# A nanobody on the helical face of ribonuclease VapC

The surface of the bacterial ribonuclease VapC covered by this nanobody is mostly helical. Leucines and aromatic residues form a hydrophobic patch, bordered by polar side chains and an acidic loop.

Target sequence: MKYMDASALVPLIVAEPGSRLAQAWLLEDDHVVTWAWTRTEITSAIERRAREGALTRRQRRTVLDRLRSFAAGWDEVIDVLSVRARANAVLARHPLRAADAGQLGAALLVNEQLSDPLVFLCLDQRLSDAAEREGLGVADTGD

Starting nanobody: QVQLQESGGGLVQAGGSLRLSCAASGNTLSDYVMGWYRQAPGKEREFVAAIFFGGIPYYADSVKGRFTISRDNAKNTVYLQMNSLKPEDTAVYYCASLILGYWGQGTQVTVSS

Co-folded model of the target and the binder:
């Protein structure tokens, strides 16, 4: 079981070439945890690509169907108020955007129920550093 | 719900080839990350190959260069072409949808020396 941030999931759903790291993470353990807002962040990334002309209308529909199918299989943190409390606390400790703090807050909520540190996966180094400093496991990306 | 059906297993001599098929019903396979796993007697199930969105393949080191995963969206089918088979490749092969956790019943592959 691992927590995957929106930045780790987008490359899998949009089917971008060269997203090797996110693919390797999924193949290691496909028991994905994320939170309720993650699907909105991914939808935002898809719709932005469509507005910019990077996706045709047909490709946009295909990618949204992939998101629906993919999200049906992951576990979501839905206790938004408990996530918000933890997100606010991490914002006081780390220079994060609100969306990143939401991701980290959700992962910390899940981690409280575990004996071993939850692995937190994202493509943003600042968020990864914050997750490690909060006591979560992180991937050894070498990037 | 997705139902997965493997076929194409059998007995083959070492150095031979087989092609496994995984047909899906219920949904379009192009919407999933599809994989092949195998389990030999007394061993844990291990990853063999996966095909990601856009047809990007990924292989275990033990099969790289010998096996090829592919997808035919028109037939809603994923294939595993297995060449240069070795006795160590003997296992039950399972088709799966990653993350969603749908599994086929498996197909036996036996490689004789």

All structures and binding outcomes here were computed, and none was measured. Numbering is sequential along each chain and follows no antibody scheme.

In the starting model, the binder's CDR2 laid F52 against target L12, Q23 and L27, F53 against L12, I13, R66 and F70, and Y58 along R20, Q23, A24 and L27. From CDR3, L98 met target L26 and L27, while I99 sat among V32, F70, G73 and W74. Each variant was compared with the working design, meaning the best so far.

## CDR2 and its neighbours on the hydrophobic patch

When F52Q+L98R was engineered into the binder, the target was predicted to find it a far looser partner. Both original side chains had rested against target L27. The variant could not be placed reliably, so its new contacts were unknown, but an amide and a positive charge were plausibly poor replacements on a leucine-rich surface.

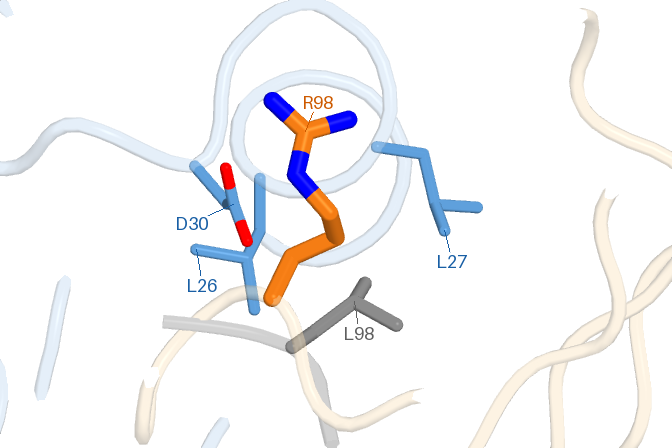
L98R laid onto the earlier pose near target L26, L27 and D30, with the old side chain gray, the new one orange and target residues blue. Throughout, dashed lines are the polar contacts of just the one model drawn; the discussion ignores those that don't recur across predictions.

With F52Q+I99V, the binder appeared in the model to bind far less tightly. CDR3's I99 had occupied a hydrophobic niche, its backbone hydrogen-bonded to target D30. Valine is one carbon shorter and might fill that niche less well, but no dependable pose emerged, and losing the F52 ring could have sufficed.

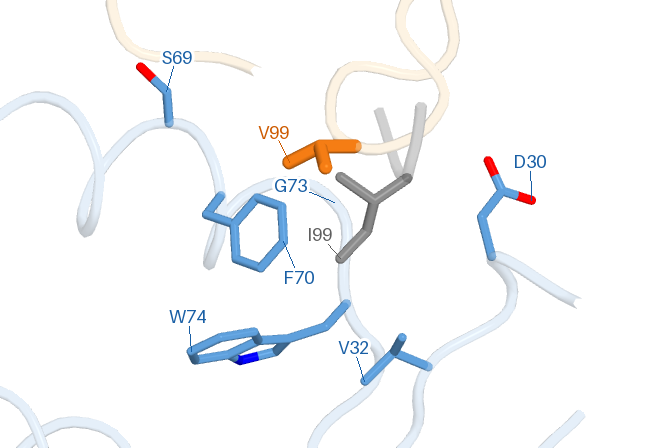
I99V overlaid on the earlier pose among target D30, V32, F70 and W74.

The prediction for Y32W+F52Y+Y58A+L100V read: probably a much worse binder. Alanine removed the ring lying along the target's R20 to L27 stretch, and tyrosine added a hydroxyl at the largely nonpolar position 52. Binder Y32 in CDR1 and L100 in CDR3 had touched target S69 and A72, respectively. The new arrangement was uncertain, and no single substitution could be blamed.

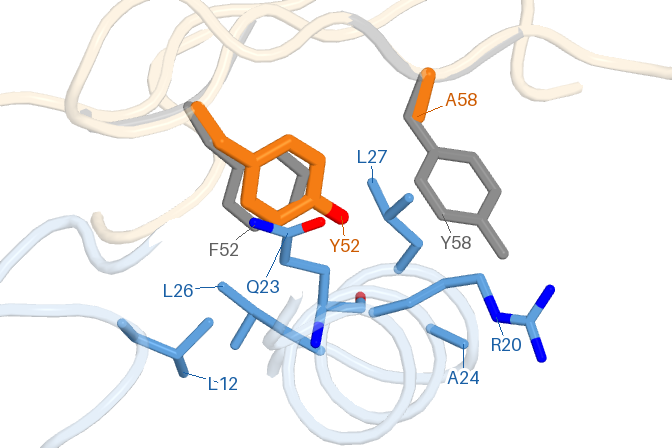
F52Y and Y58A on the earlier pose, beside target L12, R20, Q23 and L27.

Once F52S+F53H was introduced, the target was expected to find the binder a far looser partner. The adjacent phenylalanines had shared target L12. Small serine and polar histidine would probably bury less of that surface, although the model offered no trustworthy placement to confirm it.

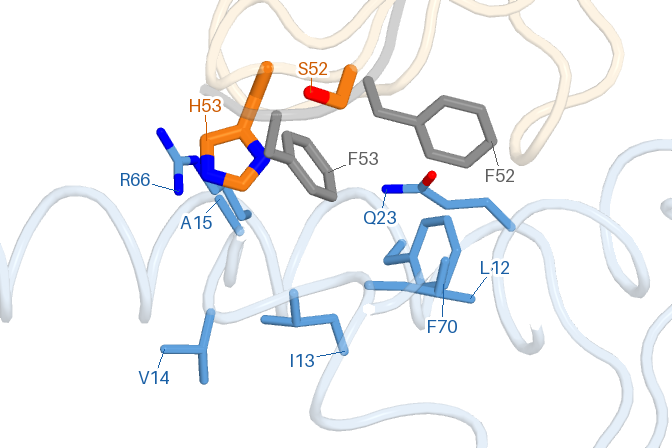
F52S and F53H superimposed on the earlier pose near target L12, I13, Q23 and F70.

With F52L+F53G, predicted binding was weaker. Leucine kept position 52 hydrophobic but gave up the flat ring, while glycine deleted the side chain that had reached target I13 and F70. The pose was again unresolved, so contacts could not explain why this pair cost less than the previous one.

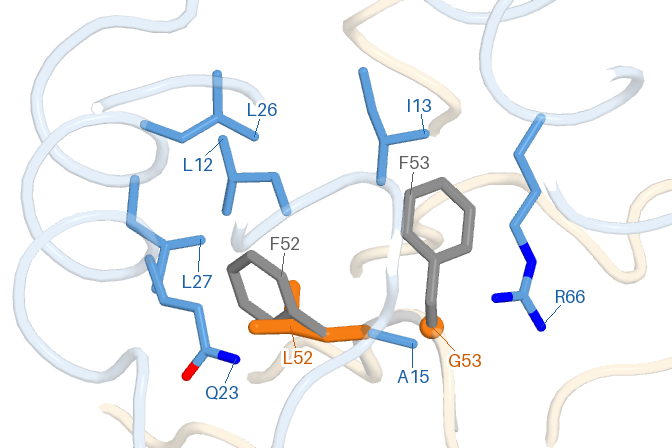
F52L and F53G on the earlier pose, with target L12, I13, L27 and R66.

D31N+I56Q+Y58L+L98I was assessed as probably a worse binder in the model. Asparagine removed a CDR1 negative charge near target D65, and binder I56 had only grazed target Q23. Any relief from repulsion may have been outweighed by reshaping binder positions 58 and 98, which had both covered target L27. The new contacts remained uncertain.

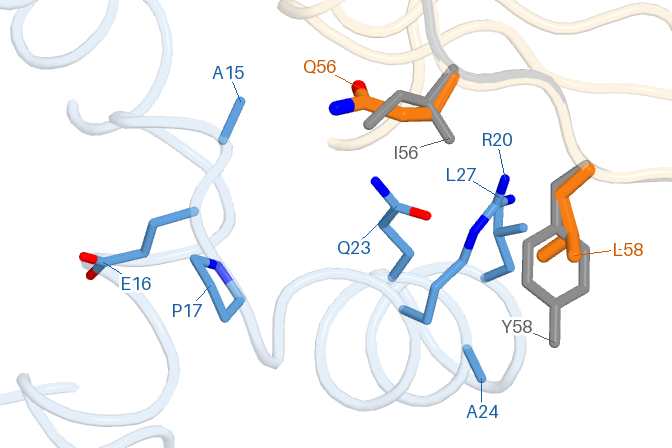
Y58L and I56Q near target R20, Q23, A24 and L27.

Engineering in F52S+I99V gave the target a far looser predicted partner. No reliable complex was found after trimming these side chains, which had faced target L12 and F70, respectively. Since I99V had twice accompanied a change at F52, its own effect was unknown. The starting nanobody remained the working design.

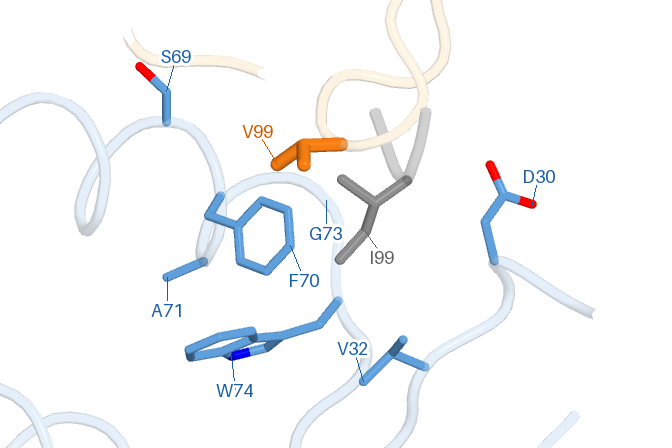
I99V laid onto the earlier pose beside target V32, F70, G73 and W74.

## CDR3 and the target's acidic loop

With L100G+G101R, the binder was predicted to hold the target more tightly. Binder G101 had made no lasting contact, whereas arginine lay against target D30 and H31 and formed a salt bridge with D30. Glycine at 100 gave up leucine's contact with target A72. Elsewhere, binder A50 met target L27, binder L98 exchanged L27 for D30, and binder I99 lost its backbone hydrogen bond. Charge pairing was a plausible source of the gain, perhaps helped by glycine's flexibility. Both substitutions entered the working design.

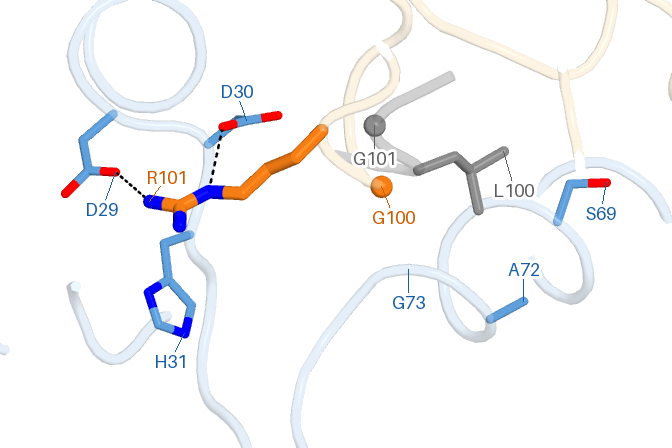
G101R and L100G beside target D30, H31, A72 and G73.

For F52L+L98V, the computed verdict was a probably much worse binder. The substitutions removed the ring over target L12, Q23 and L27 and shortened the side chain next to target D30. No firm pose resulted, but this second setback involving leucine at 52 suggested that hydrophobicity alone might not be enough there.

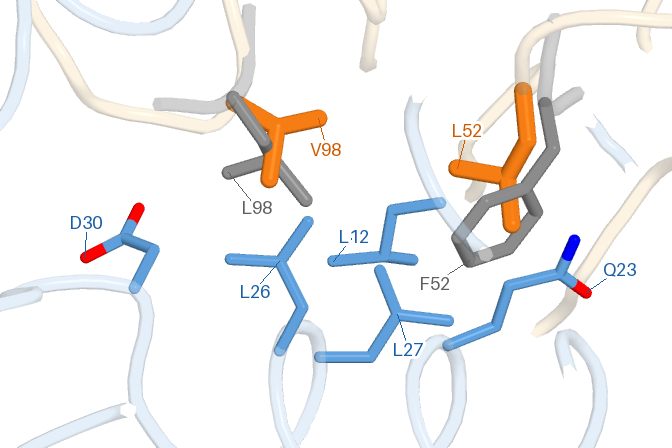
F52L and L98V with target L12, Q23, L27 and D30.

When D31T+F53Q+G54Y+R101V was built in, the target was predicted to find a far looser partner. Binder D31 and G54 had only brushed the target, but F53 had covered hydrophobic surface and R101 had supplied the salt bridge. Those losses, or crowding from tyrosine at 54, could account for the result, though the variant's placement was too uncertain to tell.

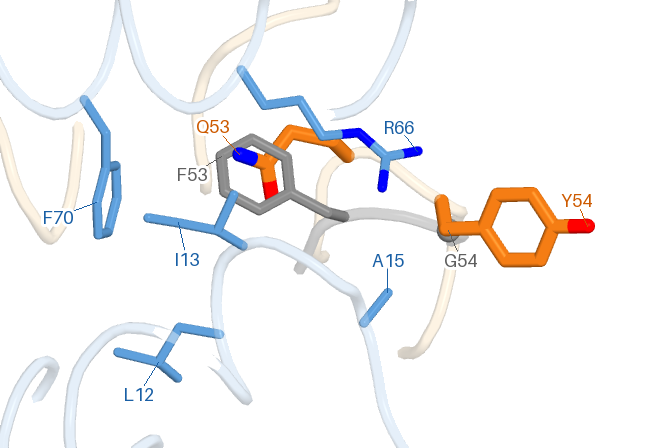
F53Q and G54Y overlaid on the earlier pose near target L12, I13, A15, R66 and F70.

With L98I+R101H, the modelled binder appeared to bind about as tightly as before. Histidine replaced the salt bridge with hydrogen bonds to target D30 and the backbone of G73. Isoleucine kept target D30 and added L26 and L27. Binder I99 regained its backbone hydrogen bond, while binder V33 lost contact with target F70. The gains and losses seemed to balance, and the working design kept L98 and R101.

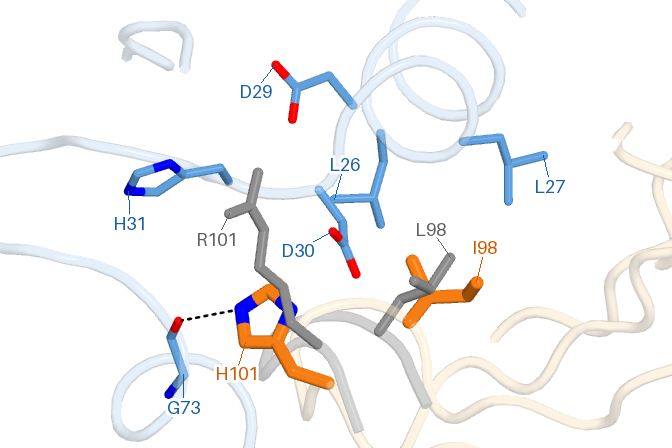
R101H and L98I among target L26, L27, D30, H31 and G73.

## The flanks around target Q23 and S69

The prediction for P57K+Y58W read: probably a better binder. Tryptophan preserved tyrosine's contacts with target R20, Q23, A24 and L27 and added a hydrogen bond to Q23. Lysine only skimmed target R20, where proline had made no persistent contact. Binder I56 and L98 also settled against target Q23 and L26, respectively. A broad indole with a hydrogen-bond donor plausibly suited this partly polar helix, although its effect was not isolated. Both substitutions were carried forward.

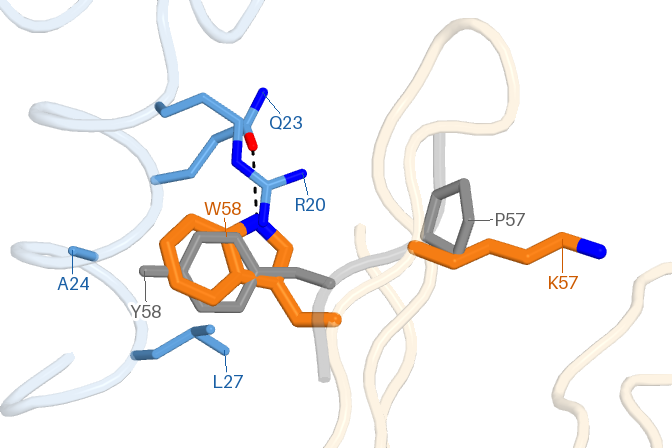
Y58W and P57K beside target R20, Q23, A24 and L27.

With G100N engineered in alone, the target was expected to find the binder a tighter partner. Glycine had made only glancing contact with target G73, while asparagine formed a hydrogen bond to the backbone of target S69. That bond likely outweighed the lost contact between binder I99 and target L26. Here the gain could be assigned to one substitution, and N100 joined the working design.

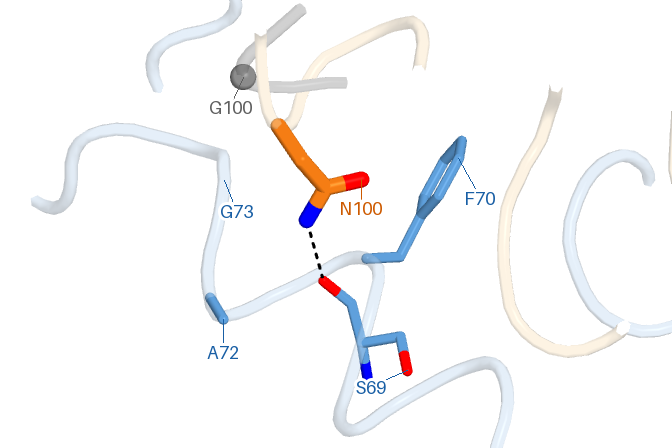
G100N near target S69, F70, A72 and G73.

With Y32F+F52Y+S97Q+N100G, the binder appeared far weaker in the computation. The variant undid the helpful asparagine and again added a hydroxyl at position 52. It also removed the hydroxyl of binder Y32, beside target S69, and enlarged binder S97 at the fringe of target D30. The first two changes were reasonable suspects, but no credible pose was available to check them.

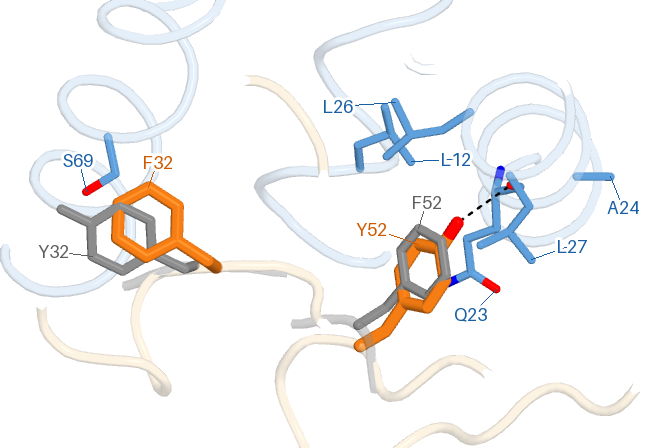
F52Y and Y32F with target L12, Q23, L27 and S69.

T28S+G55D+K57T+N100H came out of the modelling as probably a better binder. Histidine retained the bond to the target's S69 backbone, also hydrogen-bonded to its side chain, and rested against S69 and G73. Binder positions 28 in CDR1 and 55 in CDR2 had no stable contact before or after, and T57 merely grazed target R20. Binder Y32 and I56 lost their contacts with target S69 and Q23. A ring able to pack and hydrogen-bond was the most visible explanation, though the other changes may have contributed. All four were kept.

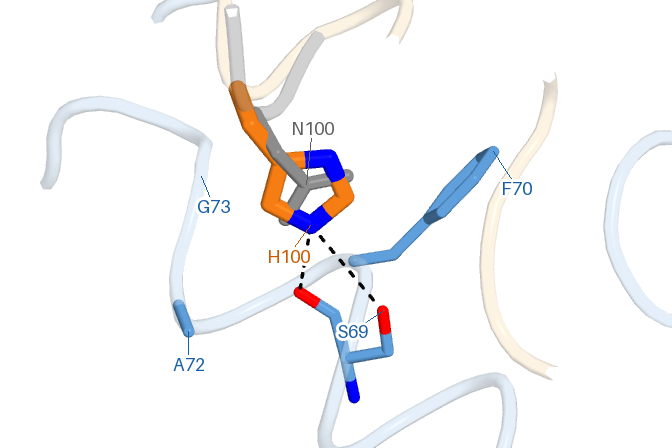
N100H beside target S69, F70, A72 and G73.

Introducing G54P left the target with an essentially unchanged partner, by prediction. Glycine had lightly touched target R66, and proline did little more, brushing A15 as well. Binder L98 gained target D30, while binder I99 gained L26 and G73 but lost V32. This part of CDR2 apparently tolerated a stiffer backbone without profiting from it, and glycine stayed.

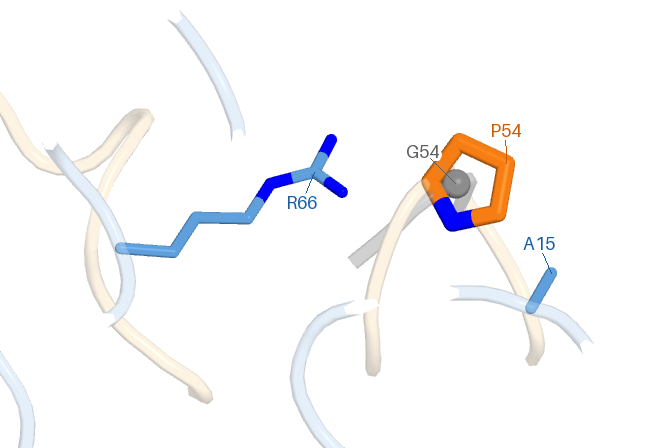
G54P near target A15 and R66.

With W58Y+H100W, the binder was predicted to bind far less tightly. Tyrosine still hydrogen-bonded to target Q23 but no longer covered R20 or A24. Tryptophan at 100 kept the hydrogen bonds to target S69 and the contact with G73, yet lost close packing against S69. Binder D31 was also no longer close to the like charge of target D65, which did not rescue the variant. Since the hydrogen bonds survived, poorer shape fit at one or both positions was the likelier cause. Neither substitution was kept.

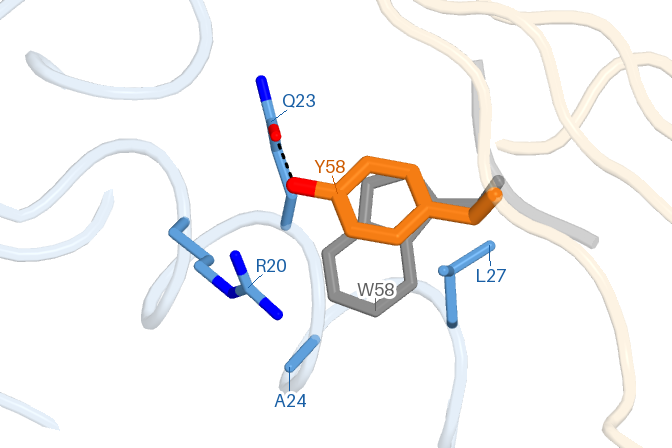
W58Y beside target R20, Q23, A24 and L27.

## The whole interface

The best design overall carried T28S+G55D+P57T+Y58W+L100H+G101R relative to the start. It was predicted to bind far better than the starting nanobody, with a confidently modelled interface.

Final sequence: QVQLQESGGGLVQAGGSLRLSCAASGNSLSDYVMGWYRQAPGKEREFVAAIFFGDITWYADSVKGRFTISRDNAKNTVYLQMNSLKPEDTAVYYCASLIHRYWGQGTQVTVSS

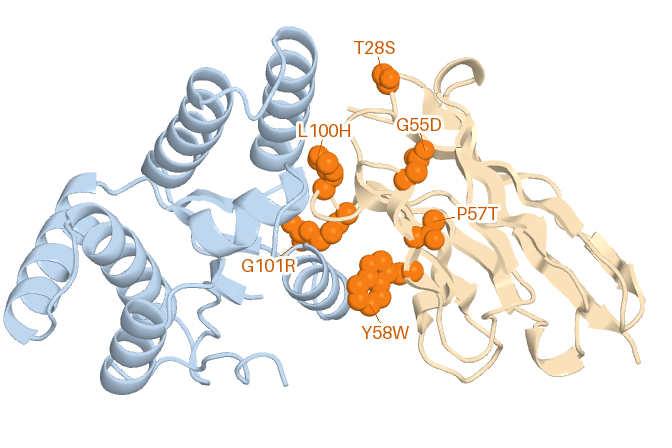
The final complex, with the target pale blue, the binder pale orange and side chains that differ from the start as orange spheres.

The predictions favored a hydrophobic centre, with binder F52 over target L12 and L27, F53 against R66 and F70, an aliphatic residue at 98 by L26 and L27, and I99 among V32, F70 and W74. Every variant that replaced F52, F53 or I99 fared worse, although each carried other substitutions too.

Around that centre, they favored side chains that combine packing with polar contacts: tryptophan at binder position 58 along the target's Q23 helix, and histidine or asparagine at 100 beside target S69. Position 101 suited arginine, or histidine together with L98I, against target D30. The salt bridge was absent from the final model, so reaching that loop may matter more than pairing charges.

The changes to avoid, on these predictions, were making the central side chains smaller or more polar, and combinations that shrank the ring at 58, including the one that placed a bulky tryptophan at 100.